Antibody Fv variants against a Burkholderiaceae NIPSNAP domain-containing protein

The binder, an antibody Fv, covered a mostly helical surface on a NIPSNAP domain-containing protein from Burkholderiaceae. The site ran from polar and charged side chains to a hydrophobic patch that also took in a loop and a strand.

Target sequence, possibly one domain of the protein: MIIELRTYKLKVGALEQYVRLYREHGYALQSRALGEPLGWYTVDGGILSTVISLWRYDSHEDRAQKRANLAANQDWQAYLREVSPLFEAMNNQFLVPIQLGAEART

Starting Fv: VH: QVQLVQSGAEVKKPGASVKVSCKASGYDITKHGMNWMRQAPGQGLEWMGWIFRFEEEITYADKFQGRVTFTLDTSISTAYMELSRLRSDDTAVYYCARDSFIKGGRSYVIAIWGQGTLVTVSS VL: DVVMTQSPLSLPVTLGQPASISCRSSQSLVRSNGYNALHWYLQKPGQSPQLLIYLASNRLSGVPDRFSGSGSGTDFTLKISRVEAEDVGVYYCMQNLQPPETFGQGTKLEIK

Predicted complex (target, then binder):
Amino acid sequence: MIIELRTYKLKVGALEQYVRLYREHGYALQSRALGEPLGWYTVDGGILSTVISLWRYDSHEDRAQKRANLAANQDWQAYLREVSPLFEAMNNQFLVPIQLGAEART
Amino acid sequence: QVQLVQSGAEVKKPGASVKVSCKASGYDITKHGMNWMRQAPGQGLEWMGWIFRFEEEITYADKFQGRVTFTLDTSISTAYMELSRLRSDDTAVYYCARDSFIKGGRSYVIAIWGQGTLVTVSS
Amino acid sequence: DVVMTQSPLSLPVTLGQPASISCRSSQSLVRSNGYNALHWYLQKPGQSPQLLIYLASNRLSGVPDRFSGSGSGTDFTLKISRVEAEDVGVYYCMQNLQPPETFGQGTKLEIK
Repeated sequence: MIIELRTYKLKVGALEQYVRLYREHGYALQSRALGEPLGWYTVDGGILSTVISLWRYDSHEDRAQKRANLAANQDWQAYLREVSPLFEAMNNQFLVPIQLGAEART
Repeated sequence: QVQLVQSGAEVKKPGASVKVSCKASGYDITKHGMNWMRQAPGQGLEWMGWIFRFEEEITYADKFQGRVTFTLDTSISTAYMELSRLRSDDTAVYYCARDSFIKGGRSYVIAIWGQGTLVTVSS
Repeated sequence: DVVMTQSPLSLPVTLGQPASISCRSSQSLVRSNGYNALHWYLQKPGQSPQLLIYLASNRLSGVPDRFSGSGSGTDFTLKISRVEAEDVGVYYCMQNLQPPETFGQGTKLEIK
């Protein structure tokens, strides 16, 4: 199992427009292809105008297949072209879980 | 003014590789998809794939998978297509072309083309 | 892959007369929003292809109004109401509903 953390830095003043476009045109397509995100957040302090999302996959191969299926969707590609001007930067990190609460179940 | 200017004609031997450049001006190459097409002499157009670095999206048509690589150098606003293990039937004019979002119908369309680069593969 | 079939492949036309080009896809090109992912290009002799019609029926800005596109689903038509000398070239339909994006074989329009 792997976790992907995605960080999107929007241009100043573009955050609300981006969130509206994602809600209207991106979320359903992405969630249908990738599954529901673990979380989807804006930054309330620190690097402002920033969106963070967390995604779970069974493996890198699982991620590659699901993202290839999403990329083949023309509506998703049109959405990406619409929102790309709103972005300053984007990056991702791949994470592995650390088990911390196993003893609490016993 | 949006323009795509491609590198010059190339002559290659079978088994070699070729790298065609496509210099973009008048826009940010990270904000649009860059498509690659080819056209063999006297033949129709064939889509080879695209690169759209916004979501790290690279798609190769299955026919070219494993032989073609698309890259971008954003510091000089240039896209590249490299085709390896060339065969005589890879002789063609290679085009880069930019797509754009069309708000009506919420689509994208390929509208701006480079001038083409002739690649000749002969022994 | 979506196969795009054009007819005719060769179209000699008398100057000033109408021309019609057919494009048929192996599957429906209708998107979930009702628009057709079908586009028309012209490649004039010695030039790169240029977009004429997008989404089956929308003329690109600067394209003369003698060009029109119609059709839906699997059957599409490009019409030229009065052919001019500058219209000579090869016409392609193209789909981008799903990868790989595919073109028709082309229709070569010539003045006879």

Binder residues are marked heavy or light, and unmarked residues belong to the target. Numbering is sequential along each chain and follows no antibody scheme. All structures, and all gains, losses and ties in binding, were computed rather than measured. Each mutant was made from the incumbent, the best design up to that point, and compared with it.

Mutant 1. For light R31T, the predicted binding affinity held about steady. In CDR-L1, the arginine had formed a salt bridge with D75 and lain against Q74, hydrogen bonding to it. Threonine kept no lasting contact, and light N96 also lost its hydrogen bonds to Q74. These polar contacts apparently added little net binding. The starting design remained the incumbent.

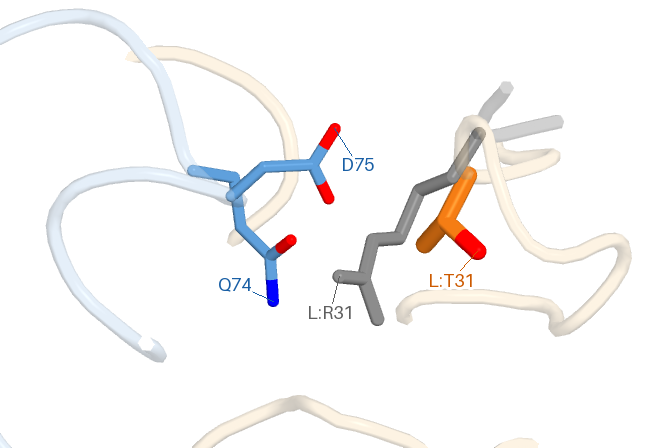
Light R31T beside Q74 and D75, with the old side chain in gray, the new one in orange and target residues in blue. In every panel, a dashed line is a polar contact in that particular model; only those that persist from model to model count as bonds in the text.

Mutant 2. Model output for heavy F101N showed severely impaired binding to the target. The CDR-H3 phenylalanine had rested on A78, R81 and E82, and with asparagine the Fv could not be placed reliably. A small polar amide probably could not replace a ring covering the alanine and the aliphatic stems of the two charged residues. The change was dropped.

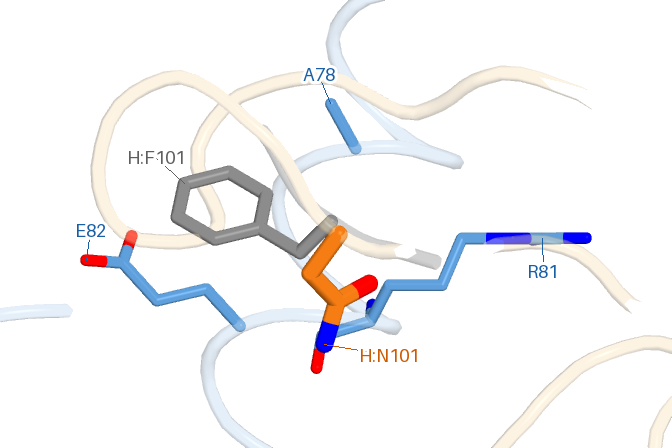
Heavy F101N laid onto the earlier design's pose, near A78, R81 and E82.

Mutant 3. The heavy S107D mutant was predicted to bind less tightly than the incumbent. This CDR-H3 serine had hydrogen bonded to Q74, whereas aspartate found no stable partner and the Fv sat differently on the target. The lost bond or the added negative charge may have been responsible. Serine stayed.

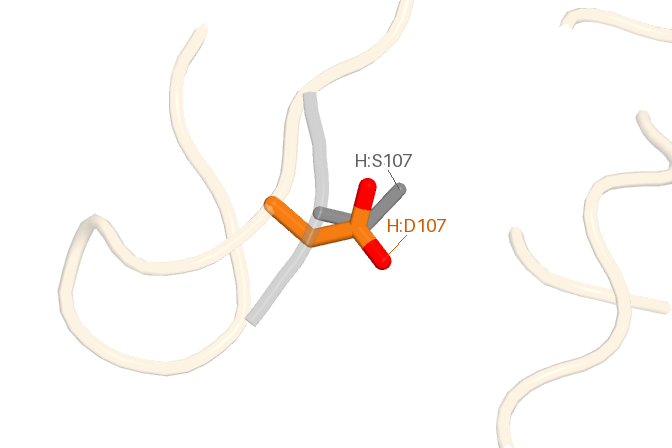
Heavy S107D, with the old binder laid onto the new pose and no target residue close enough to draw.

Mutant 4. When binding was computed for heavy F54W, it came out far weaker than the incumbent's. From CDR-H2, the phenylalanine had nestled among L80, V83, S84, F87 and M90, the hydrophobic end of the site. The tryptophan mutant had no dependable binding arrangement. Since aromatic character was preserved, the larger ring system may simply not have fitted. It was not kept.

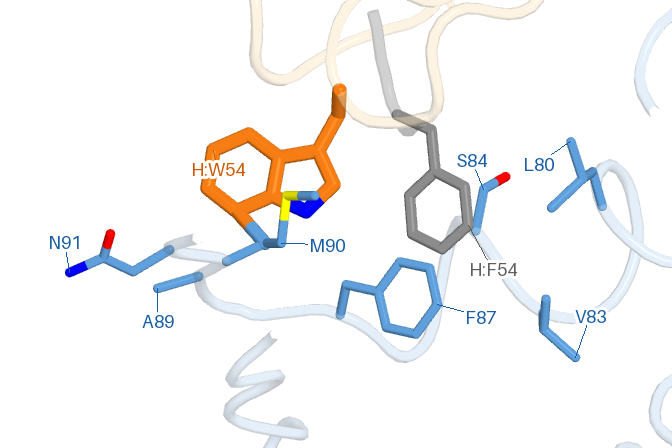
Heavy F54W among L80, V83, S84, F87, A89, M90 and N91.

Mutant 5. Put simply, heavy W50K made the modelled binder stick much less tightly. The CDR-H2 tryptophan had leaned against Q77, and with lysine the position of the Fv became uncertain. That contact alone hardly explained so large a loss, so the ring may also have supported the neighbouring binder loops. Tryptophan was retained.

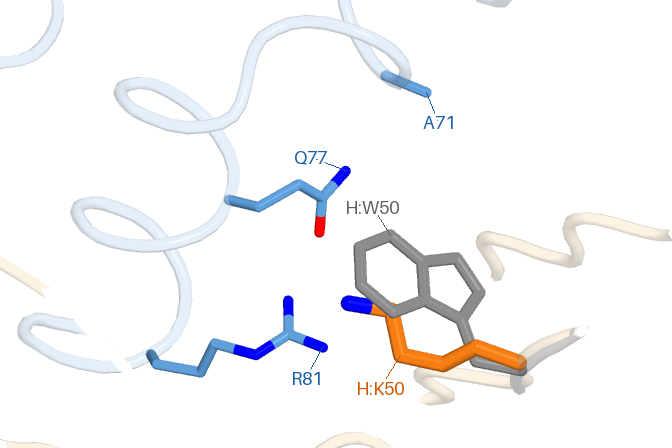
Heavy W50K superposed on the earlier design's pose, with A71, Q77 and R81.

Mutant 6. For heavy F52L, the computed affinity declined sharply. This CDR-H2 ring had spanned L80, R81 and S84, while leucine only grazed L80 and S84. The Fv shifted, heavy K31 lost its hydrogen bond to the S84 backbone, and light N96 lost one to Q74. Hydrophobicity alone seemed insufficient, with the broad ring perhaps setting how the binder was seated. The incumbent stood.

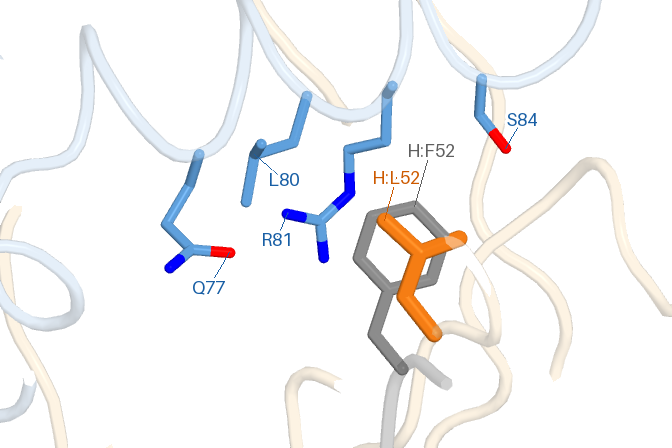
Heavy F52L next to Q77, L80, R81 and S84.

Mutant 7. The model returned greatly impaired binding for heavy Y108R. In CDR-H3, the tyrosine had lain along Q74, Q77, A78 and R81, and no trustworthy complex emerged with arginine. The flexible cation probably matched this helical face less well than a flat ring, and R81 may have repelled it. The change was discarded.

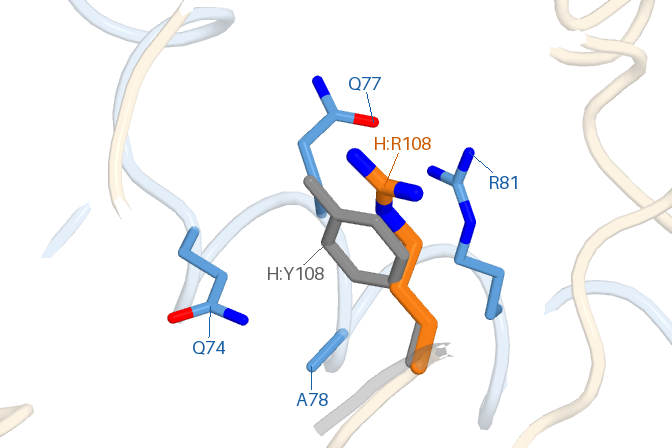
Heavy Y108R laid onto the earlier design's pose, alongside Q74, Q77, A78 and R81.

Mutant 8. The light E101F mutant was predicted to bind more tightly than the incumbent. The CDR-L3 glutamate had made no persistent contact, whereas phenylalanine pressed against Q74. Heavy Y108 gained a hydrogen bond to Q74 as heavy S107 and light R31 lost theirs, and heavy F52 lost its packing against S84. Covering Q74 with a ring and removing an acid that had no target partner plausibly outweighed those losses. This mutant became the incumbent.

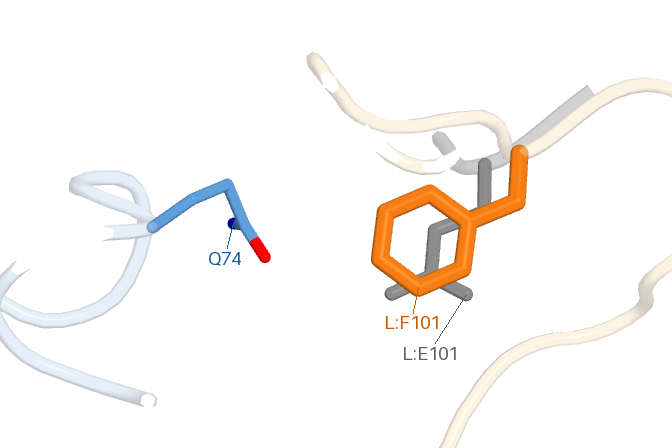
Light E101F beside Q74.

Mutant 9. Assessed for binding in the model, light L97T was about as strong as the incumbent. Leucine and threonine both merely brushed Q74 from CDR-L3, which suggested that this side chain mattered little to the interface. Leucine was left in place.

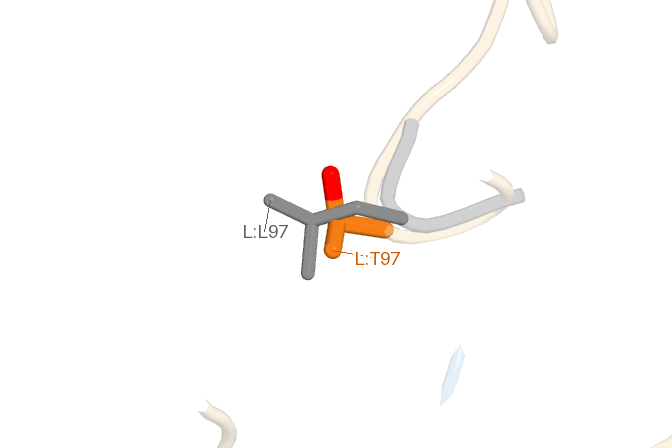
Light L97T, with no target residue near enough to be shown.

Mutant 10. In short, light P99F was expected to make the binder stick more tightly. The CDR-L3 proline, which lay against A72 in the starting design, contacted Q74 in the incumbent. Phenylalanine reached A72, and heavy W50 gained packing against R81. The larger side chain probably filled out this edge of the interface. The change was carried forward with light E101F.

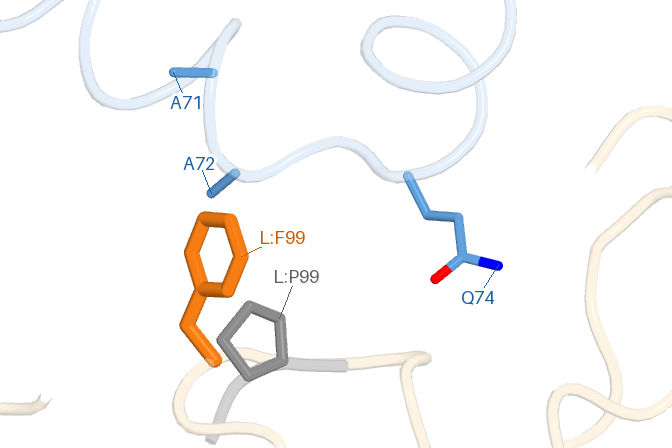
Light P99F near A71, A72 and Q74.

Mutant 11. For heavy Y108P, the predicted affinity fell steeply. The CDR-H3 tyrosine had covered Q77, A78 and R81, and proline left the binding mode unresolved. Proline may have distorted the loop, but arginine had also fared badly here, so loss of the tyrosine's fit was the simpler shared explanation. Tyrosine stayed.

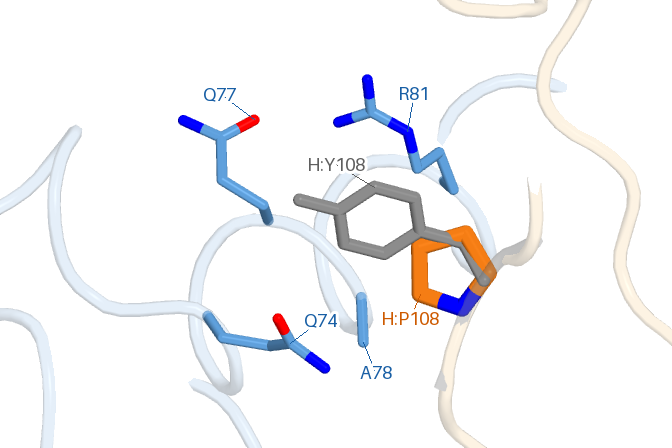
Heavy Y108P superposed on the earlier design's pose, with Q74, Q77, A78 and R81.

Mutant 12. Model output for heavy R106K indicated badly impaired binding. This CDR-H3 arginine had rested against H25, hydrogen bonded to it and formed a salt bridge with E82. Lysine preserved the charge, yet gave no reliable placement. The reach and flat guanidinium group of arginine were likely needed to engage both partners at once. The change was rejected.

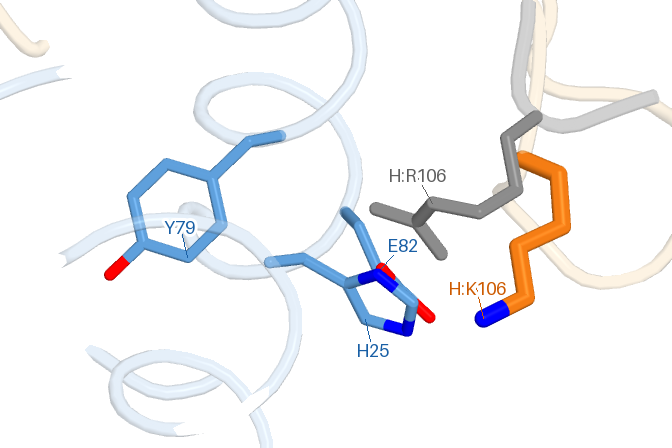
Heavy R106K laid onto the earlier design's pose, near H25, Y79 and E82.

Mutant 13. The heavy F54L mutant was computed to bind far less tightly than the incumbent. Leucine kept this CDR-H2 position against S84 and F87 but gave up L80, V83 and M90, and heavy W50 lost its packing with R81. Together with the tryptophan result, this suggested a patch closely matched to the size and shape of phenylalanine, which was retained.

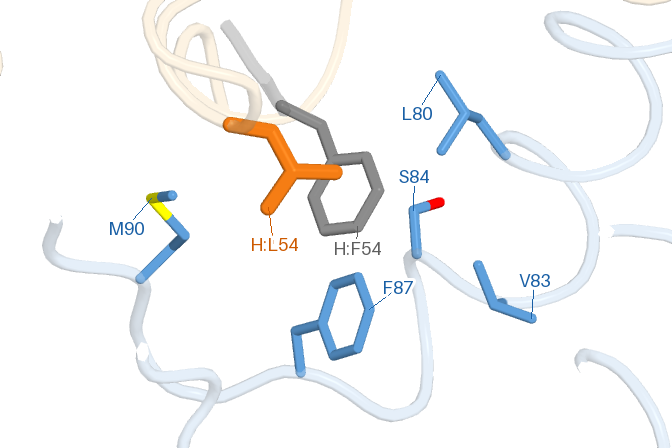
Heavy F54L among L80, V83, S84, F87 and M90.

Mutant 14. When binding was estimated for heavy E57I, it roughly matched the incumbent's. The CDR-H2 glutamate had paired with R67 in the starting design, but by now only skimmed R67, A71 and Q77. Isoleucine made similarly faint contact with A71, Q77 and L80, so neither seemed to contribute much. The incumbent was unchanged.

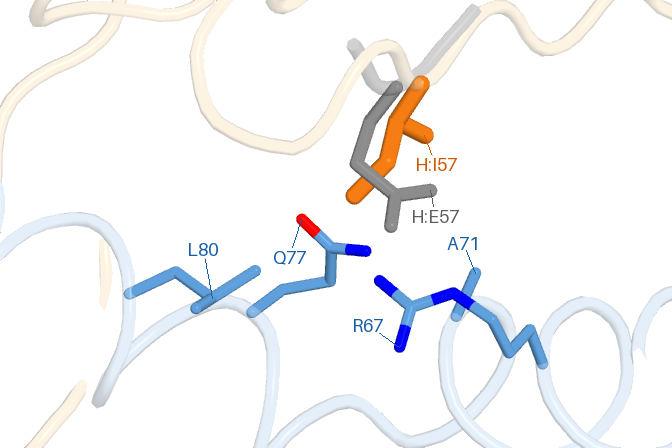
Heavy E57I with R67, A71, Q77 and L80.

Mutant 15. Put simply, light N96Y made the binder stick far less tightly in the prediction. The CDR-L3 asparagine had only a glancing contact with Q74 in the incumbent. Tyrosine settled against Q74, but heavy F54 lost its contact with M90. Bulk here may have nudged the Fv out of its fit at the hydrophobic patch. Asparagine was kept.

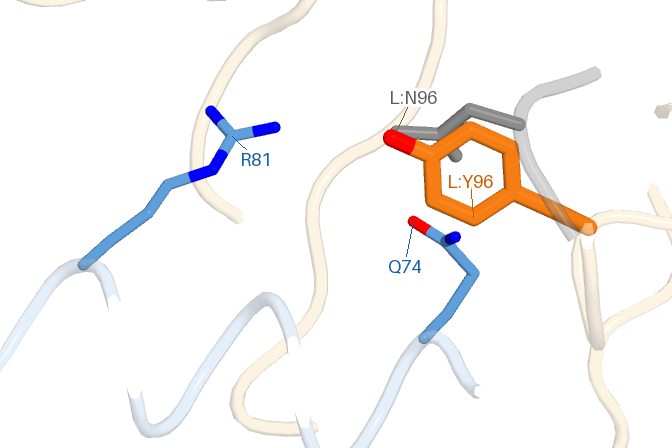
Light N96Y near Q74 and R81.

Mutant 16. For heavy E55S, the predicted affinity improved. The CDR-H2 glutamate had formed salt bridges with R6 and R67 and lain against L80, which serine scarcely reached. Heavy E57 gained a hydrogen bond to Q77 and light F99 added contact with Q74, while heavy W50 lost its packing with R81. The contacts did not clearly explain the gain, though the salt bridges may not have repaid the cost of stripping water from the glutamate. This mutant became the incumbent.

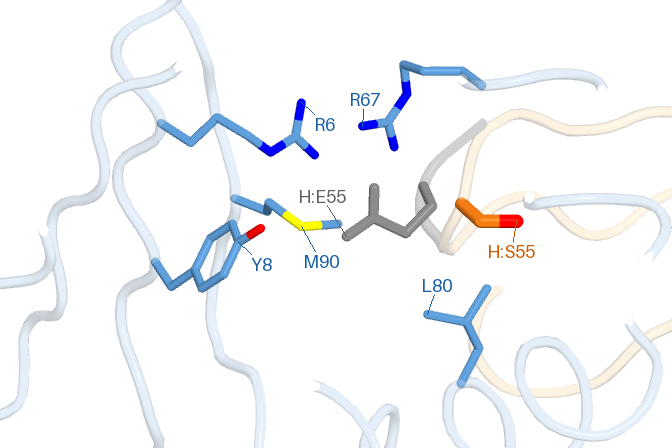
Heavy E55S with R6, Y8, R67, L80 and M90.

The best design overall was light E101F + light P99F + heavy E55S. Its predicted binding was far better than that of the starting Fv, and its interface was modelled with confidence.

Final Fv: VH: QVQLVQSGAEVKKPGASVKVSCKASGYDITKHGMNWMRQAPGQGLEWMGWIFRFSEEITYADKFQGRVTFTLDTSISTAYMELSRLRSDDTAVYYCARDSFIKGGRSYVIAIWGQGTLVTVSS VL: DVVMTQSPLSLPVTLGQPASISCRSSQSLVRSNGYNALHWYLQKPGQSPQLLIYLASNRLSGVPDRFSGSGSGTDFTLKISRVEAEDVGVYYCMQNLQFPFTFGQGTKLEIK

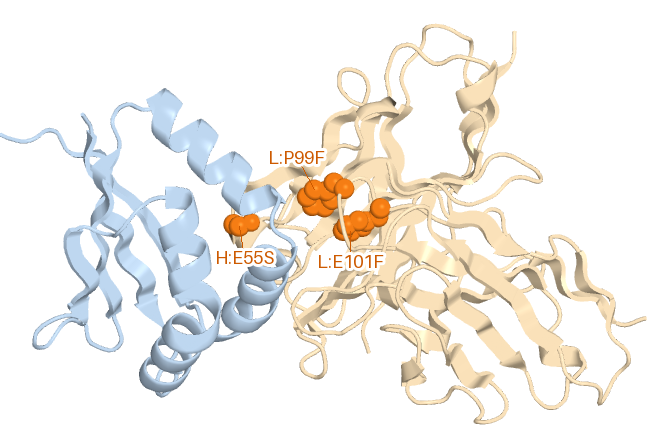
The whole final complex, with the target in pale blue, the binder in pale orange and side chains that differ from the start as orange spheres.

Against this target, the predictions favored an aromatic core: heavy F54 on the patch around L80, V83, F87 and M90, heavy F52 over L80 and R81, heavy W50 at Q77, and heavy F101 and heavy Y108 across A78 and R81. They also favored arginine at heavy 106, joining H25 to E82. The salt bridge from heavy D99 to R81 and the hydrogen bonds from heavy K31 to S84 and F87 were present at both start and finish, but neither position was varied.

Around that core, the predictions preferred phenylalanines at light 99 and light 101, covering A72 and Q74, and a small neutral serine over glutamate at heavy 55. Light 31, light 97 and heavy 57 tolerated the one replacement tried at each. The changes to avoid were removing a core ring, enlarging or shrinking heavy F54, and placing lysine at heavy 106, aspartate at heavy 107 or a bulky tyrosine at light 96.